# Editing a minibinder against an archaeal dehydrogenase protein

The target was a UDP-glucose/GDP-mannose dehydrogenase dimerisation domain-containing protein from Archaea.

Target sequence: MWGIGGVWLLRDKDEFHLVVVKSTVVPRTTEDVVIPLLEKCSGKRVGEGFGVCMNPEFLTEIASTWSEEKGANRDFFSEDRIVIGEYDKRSGDILEEIYKPLKKPIFRTNLKTAEIIKYASNCMLATKISYWNEIFLICKELGIDSQLVADIVALDPRIGKYGTVHGKAFGGKCLPKDLKAFITFANKHHKTKLLKATDQINDEIREKFGVRE

Starting binder: MSLREELVELAESNEEPSLREVLEIIAKHLDSDQPFVVIIEIEVDDAADLQAIPTNPDGKFKIRVHLFLFDDSN

Predicted complex (target, then binder):
């Protein structure tokens, strides 16, 4: 479970320590929990004594064989785009230098924006699956081949193929957890309608037809 | 004791440290003259645990830490 990554040599050395949160956390966790704890425990202020970034993880659904390389974790560097939520420019510059050799698109934004981008992505993926599962339920009542419908509709590049394989609930560690957590967080600020329906449809499909592994 | 050594020691003694425990170790080393980059990954198994992080940094989580060091050549 624990891992220490490889040693990286940065060319534009900075006397600045950087702490990066790279996980799904509810929005504002980096600002309201991580930064205050570091400041209290160190006696230093963020931006002056150390930097902070939020770097959400966007692992693809493509199955890959994990392999350990000397000084590097390949899963760590397999993402197809990189989002850097920075406390300040200096913090983001340091993290960008680490990612630059991967030659992937890098997007810089603030801490809370980076946190919500991950949820926005996973909630949209979940919604696409639940949409086609609802179409499936309707087609089943009408005696219509819903997969034929989905395959033809998916030829429109504005829609695409993600989620068009239906008839089972989405599962795994990411989509159900992230959807439910974001609904709970978001409802403190604005009542979710579409996301709640996405979750309810998935629960119904799970109960009636099971989970896709 | 170095940051690496303290993080390894925590990992050997505790399979699921709290976010607070990890951050406290890191904070002690923010006075070091050896700059570092540390990347913290938190693995959370359900939505209730994910919601608990903002209000309970003492909760136990599966945490992976990646440590990046600069060359200390002058």
């Amino acid at each position: 479970m624990w891992g220490i990554g490889g040693v990286w040599l940065l060319r534009d050395k900075d006397e600045f320590h950087l702490v990066v949160v790279k996980s799904t956390v509810v929005p504002r966790t980096t600002e309201d929990v991580v930064i205050p704890l570091l400041e209290k425990c160190s006696g230093k202020r963020v931006g002056e004594g150390f930097g902070v970034c939020m770097n959400p993880e966007f692992l693809t659904e493509i199955a890959s064989t994990w392999s350990e390389e000397k000084g590097a974790n390949r899963d760590f560097f397999s993402e197809d785009r990189i989002v850097i939520g920075e406390y300040d420019k200096r913090s983001g510059d340091i993290l960008e230098e680490i990612y630059k050799p991967l030659k992937k698109p890098i997007f810089r934004t603030n801490l809370k924006t980076a946190e919500i981008i991950k949820y926005a992505s996973n909630c949209m993926l979940a919604t696409k699956i639940s949409y086609w599962n609802e179409i499936f339920l309707i087609c089943k009542e009408l005696g219509i081949d819903s997969q034929l419908v989905a395959d033809i509709v998916a030829l429109d590049p504005r829609i695409g193929k993600y989620g068009t394989v239906h008839g089972k609930a989405f599962g795994g560690k990411c989509l159900p957890k992230d959807l439910k957590a974001f609904i709970t967080f978001a409802n403190k600020h604005h009542k979710t309608k579409l996301l709640k329906a996405t979750d309810q449809i998935n629960d119904e499909i799970r109960e009636k037809f099971g989970v896709r592994e | 004791m170095s940051l690496r050594e303290e993080l390894v020691e925590l990992a050997e003694s505790n399979e699921e440290p709290s976010l607070r425990e990890v951050l406290e170790i890191i904070a002690k080393h923010l006075d070091s003259d050896q700059p570092f980059v540390v990347i913290i990954e938190i693995e959370v198994d359900d939505a209730a645990d994910l919601q608990a992080i903002p209000t309970n940094p003492d909760g136990k989580f599966k945490i992976r830490v990646h440590l990046f060091l600069f060359d200390d050549s002058n």

All structures and binding changes described here were computed, not observed in experiments.

## Step 1: N14M+I40L+L69I

Binder Ile40 made backbone hydrogen bonds with target Val20 and Lys22, while binder Asn14 and Leu69 only grazed the target. For this binder, the edits were predicted to be roughly binding-neutral and were dropped. Binder Leu40 kept the bonds, which need no particular side chain. Binder Ile69 paired with the backbone of target Trp8 and Leu10, without net benefit.

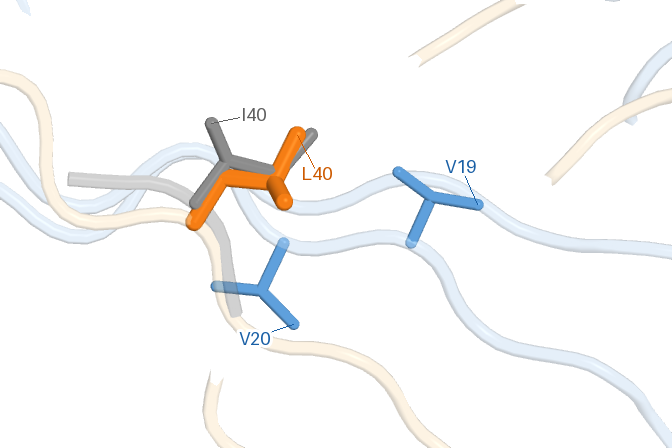
I40L beside target Val19 and Val20, with the old side chain gray, the new one orange and target residues blue. Here and below, any dashes link polar atoms that lie close in one sampled model; a bond that most other predictions lack is treated as absent in the text.

## Step 2: L30H+D31W

Binder Leu30 nestled among target His17, Ser42, Lys44 and Phe50, and binder Asp31 formed a salt bridge with that lysine. Grafting the edits onto the running best greatly loosened its predicted grip, and they were discarded. Binder His30 found no stable partner, while Trp31 leaned on target His17. Losing both a nonpolar anchor and a charge pair probably explained the decline.

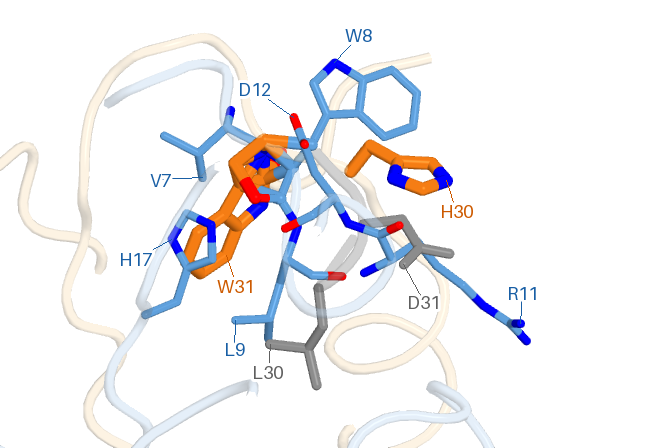
L30H+D31W near target Trp8, Arg11 and His17, with the old binder overlaid on the new pose.

## Step 3: F36L+D71N

Binder Phe36, on the first strand, lay against target His17, and binder Asp71 touched target Leu9. These edits weakened modelled binding and were not kept. Binder Leu36 made backbone hydrogen bonds but lost the side-chain packing, and Asn71 only brushed target Leu9. Binder Val38 also lost target Val19, suggesting a looser fit along the strand.

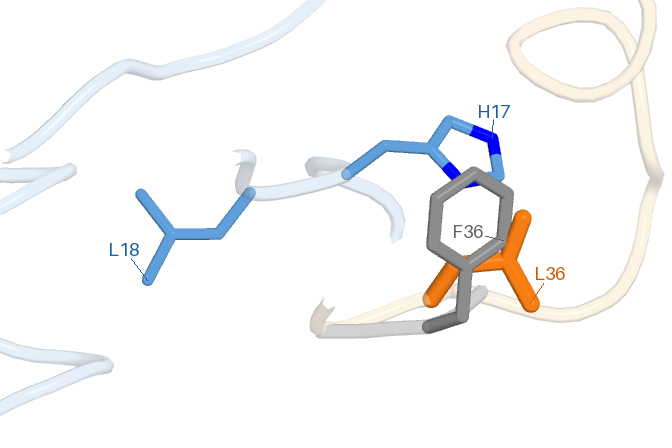
F36L with target His17 and Leu18.

## Step 4: L19D+P35V+P54E

Binder Leu19, in the second helix, grazed target Val34; binder Pro35 and Pro54 touched target Glu15 and Val26, respectively. Calculations indicated that the edits strongly disfavored complex formation, so the running best stood. The variant could not be placed reliably, leaving no contacts to interpret. Putting carboxylates near nonpolar valines may have been costly.

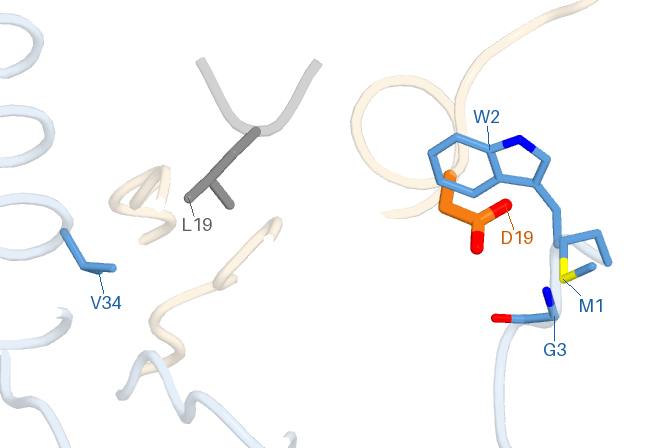
L19D near target Trp2 and Val34, with the variant overlaid on the earlier pose.

## Step 5: L50W+I63W

Binder Leu50, in the third helix, sat among target Thr24, Tyr119 and Ala181; binder Ile63 skimmed target Met1 and Trp2. The pair was predicted to hinder binding and was dropped. Binder Trp50 met target Lys180 and Ala181, leaving the threonine and tyrosine, while binder Trp63 made little contact. The indole may have been too large for the leucine's niche.

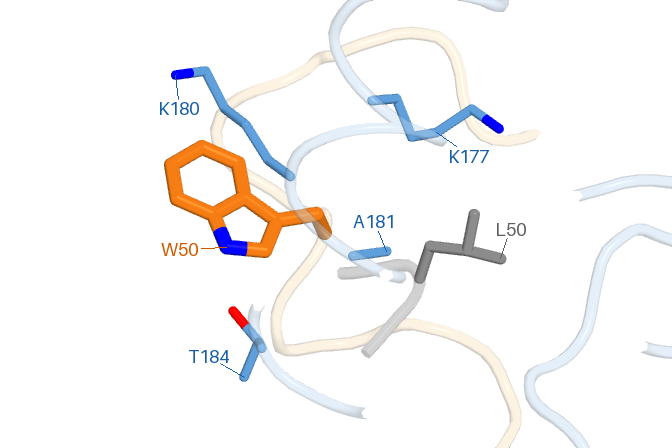
L50W near target Lys177, Lys180, Ala181 and Thr184, with the old binder overlaid on the new pose.

## Step 6: F36L+E41W+L67V

Binder Phe36 touched target His17, binder Glu41 lay against target Lys22 near the like-charged Glu57, and binder Leu67 grazed target Ile4. Adding these edits loosened the modelled grip, and none was retained. Binder Trp41 reached target Ser23 and binder Val67 met target Ile4, but the histidine packing disappeared, as did the salt bridge from binder Glu43 to target Lys173. Those losses apparently outweighed any relief of charge repulsion.

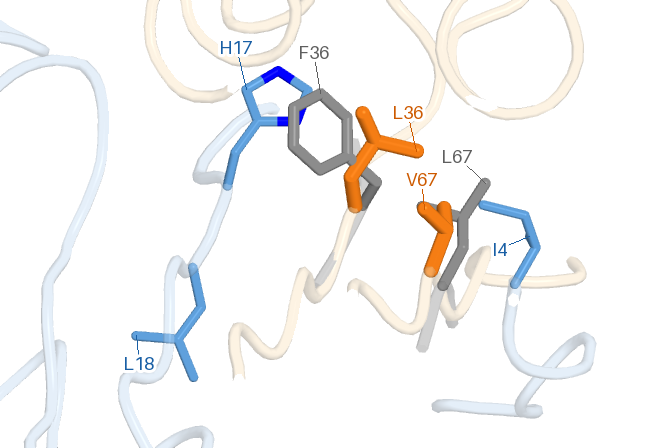
F36L+L67V with target Ile4, His17 and Leu18.

## Step 7: P17F+D46S

In the binder's loops, Pro17 rested on target Trp2 and Asp46 brushed target Lys177. These edits strengthened predicted binding and entered the running best. Both new residues made only glancing contact, while binder Leu50 gained target Lys177 and binder Leu10 lost target Trp2. The contacts did not clearly explain the gain.

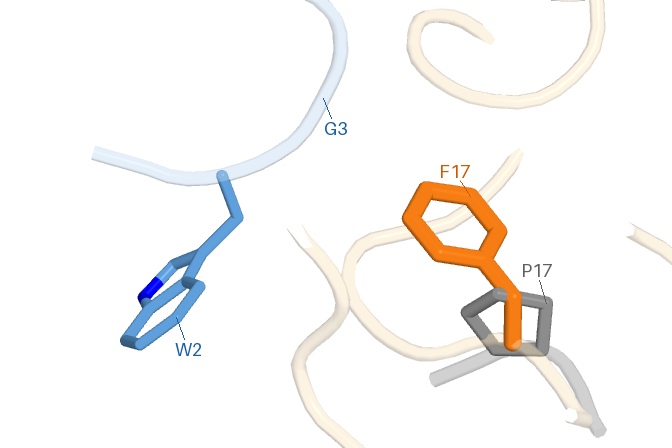
P17F with target Trp2 and Gly3.

## Step 8: Q51L+P54G+H66T

Binder Gln51 hydrogen-bonded to the backbone of target Ala181 and touched target Thr184. Binder Pro54 and His66 contacted target Val26 and Phe76, respectively. Calculations indicated that the edits favored complex formation, and they were carried forward. Binder Leu51 lay against target Ala181, Thr184 and Phe185, whereas binder Gly54 and Thr66 made little or no contact. Leucine plausibly suited this largely nonpolar helical patch, though its contribution was not isolated.

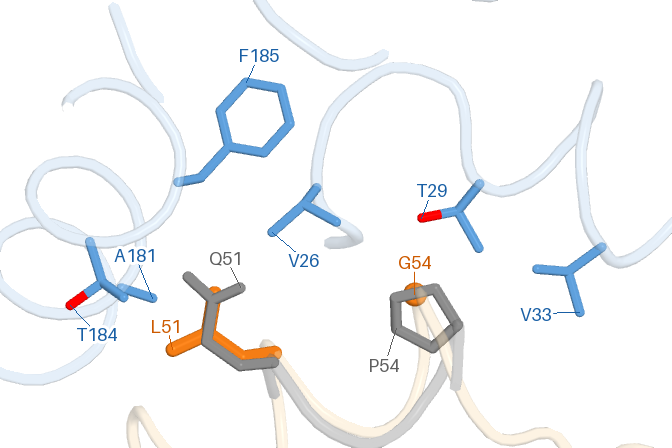
Q51L+P54G with target Val26, Ala181, Thr184 and Phe185.

## Step 9: F36Y+I40A+D45Y

Binder Phe36 contacted target His17, binder Ile40 paired with target Val20 and Lys22, and binder Asp45 grazed target Lys173 and Lys177. For this binder, the edits were predicted to hinder binding severely and were rejected. The pose shifted, with binder Tyr36 now against target Leu10. Binder Ala40 kept its backbone bonds, so the added hydroxyl or the smaller alanine may have disturbed how the strand was seated.

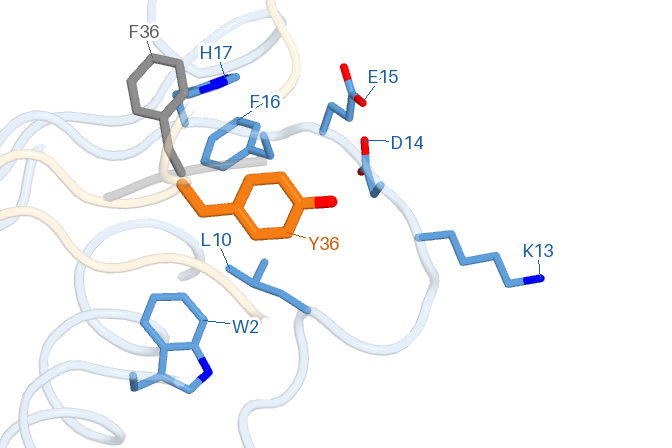
F36Y near target Leu10, Phe16 and His17.

## Step 10: S32H+I40M+F68P

Binder Ser32 and Ile40 made backbone hydrogen bonds to the target, while Phe68, on the binder's second strand, touched target Trp8 and Ile98. Grafting on these edits loosened the computed grip, so they were dropped. The bonds survived, but binder Pro68 had no lasting contact. Proline removed an aromatic surface and, lacking an amide hydrogen, probably suited the strand poorly.

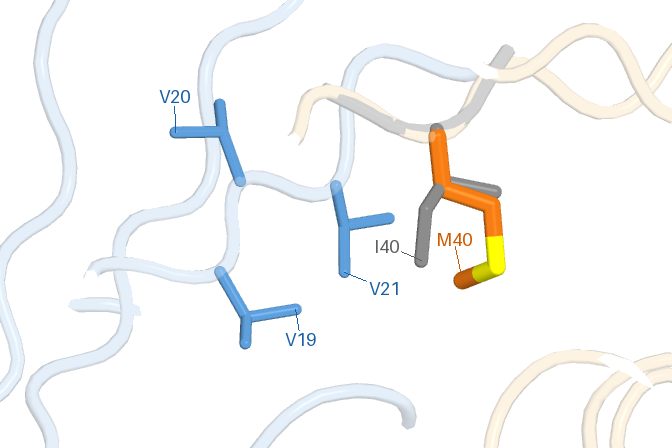
I40M with target Val19, Val20 and Val21.

## Step 11: P35G+L50Q+S73D

Binder Pro35 touched target Glu15, binder Leu50 occupied its niche beside target Tyr119, and binder Ser73 had no steady partner. The edits strengthened modelled binding and joined the running best. Binder Gly35 and Phe36 gained backbone bonds to target Asp14 and Phe16, respectively, perhaps because glycine's flexibility let the pairing extend. Binder Gln50 hydrogen-bonded to target Tyr119 and Asp178, and binder Asp73 brushed target Lys13.

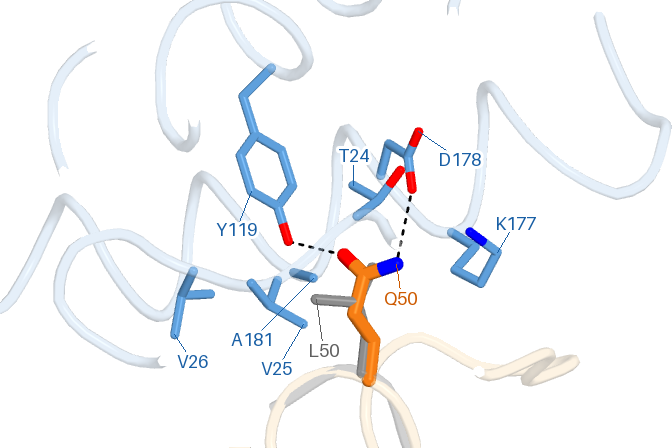
L50Q with target Thr24, Tyr119, Asp178 and Ala181.

## Step 12: D33G+Q50L

Binder Asp33 grazed target Glu15, and binder Gln50 bonded to target Tyr119 and Asp178. Calculations indicated that the edits were about neutral toward complex formation, so the running best stood. Binder Leu50 gave up the hydrogen bonds but gained target Lys177. Packing may have compensated, hinting that glutamine was not the main source of the previous gain.

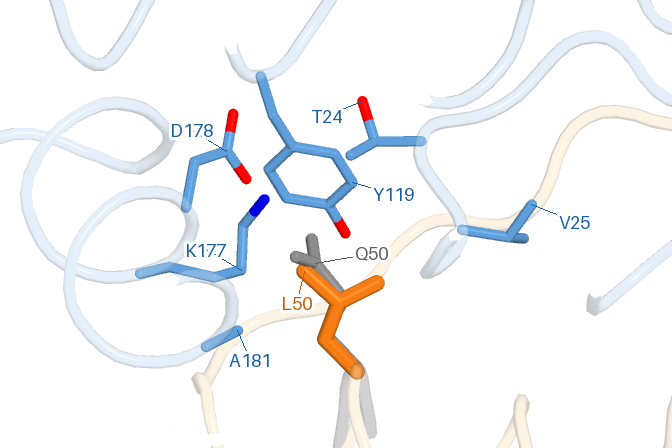
Q50L with target Thr24, Tyr119, Lys177 and Asp178.

## Step 13: E15V+D33E

The binder's loop residues Glu15 and Asp33 only skimmed target Trp2 and target Glu15, respectively. The pair was predicted to be essentially binding-neutral and was not adopted. Both replacements remained just as peripheral, which probably explained the tolerance.

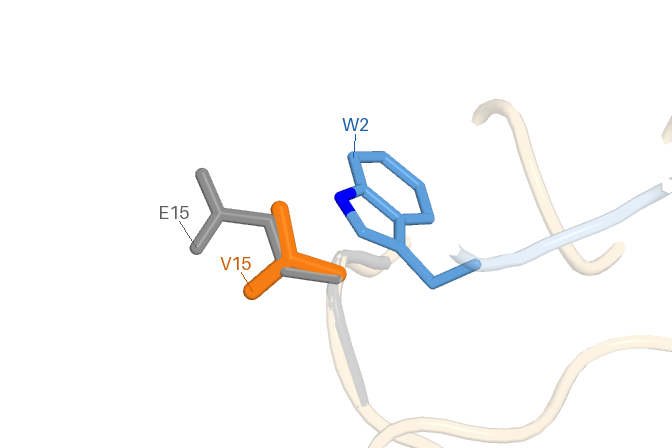
E15V beside target Trp2.

## Step 14: V38L+S46E+L69V

Besides pairing through their backbones, binder Val38 touched target Val19, and binder Leu69 touched target Val7 and Leu9. Binder Ser46 grazed target Lys177. Grafting the edits onto the running best sharply loosened its predicted grip, and they were discarded. Pairing persisted, but binder Leu38 lost target Val19 and binder Val69 lost target Val7, suggesting that side-chain shape mattered even among similar nonpolar residues.

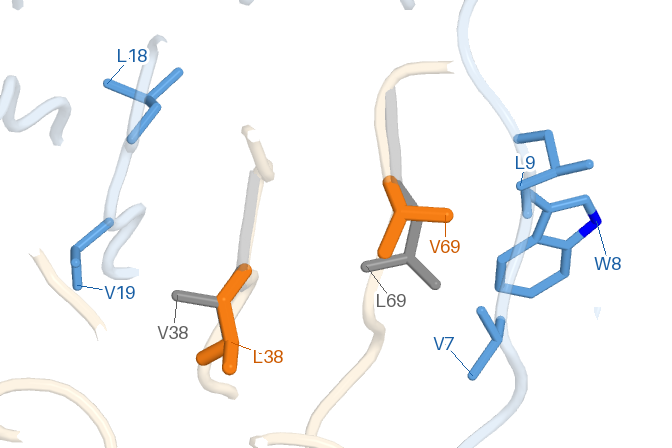
V38L+L69V with target Val7, Leu9, Leu18 and Val19.

## Step 15: F36I+Q50F

Binder Phe36 rested against target His17, and binder Gln50 bonded to target Tyr119 and Asp178. The edits greatly weakened computed binding and were dropped. Binder Ile36 kept the same partners, though binder Val38 lost target Val19. Binder Phe50 retained only target Thr24 and Ala181. Like tryptophan, it may have fitted poorly, but either edit could have contributed.

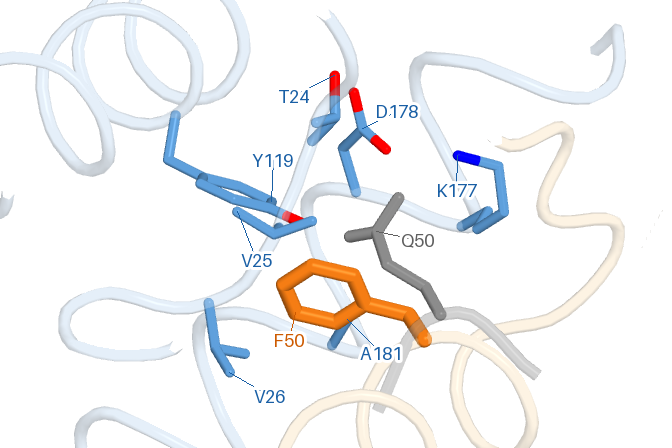
Q50F with target Thr24, Tyr119, Asp178 and Ala181.

## What the predictions favored

The best design combined P17F+D46S, Q51L+P54G+H66T and P35G+L50Q+S73D, and was predicted to bind far better than the start.

Final binder: MSLREELVELAESNEEFSLREVLEIIAKHLDSDQGFVVIIEIEVDSAADQLAIGTNPDGKFKIRVTLFLFDDDN

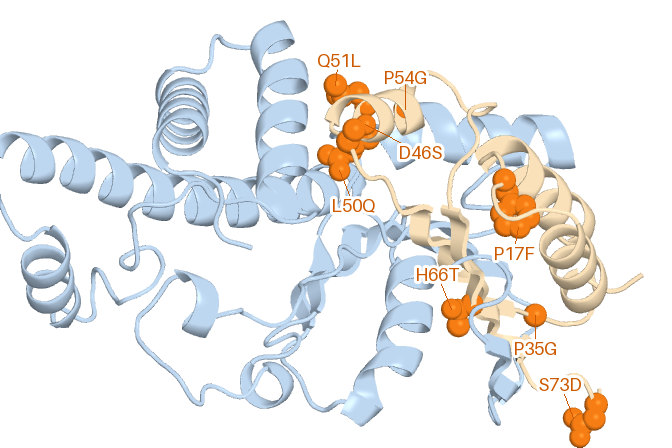
The final complex, with the target pale blue, the binder pale orange and the changed side chains as orange spheres.

The predictions favored backbone pairing along two stretches: binder residues 35–42 with target Asp14 to Ser23, and binder residues 63–71 with target Gly3 to Asp12. Along these, the preferred binder had flexible Gly35, aromatic Phe36 and Phe68, and aliphatic Val38 and Leu69. Elsewhere, binder Leu30 and Leu51 supplied nonpolar packing near target Phe50 and Ala181, respectively, and binder Glu43 paired with target Lys173. Binder position 50 accepted either glutamine or leucine.

The predictions disfavored binders with an aromatic at 50, proline at 68, any tested replacement of Phe36, histidine and tryptophan at 30 and 31, or acids at 19 and 54. They also disfavored swapping valine and leucine at 38 and 69. Because edits always came in groups, each single-position preference remained an inference.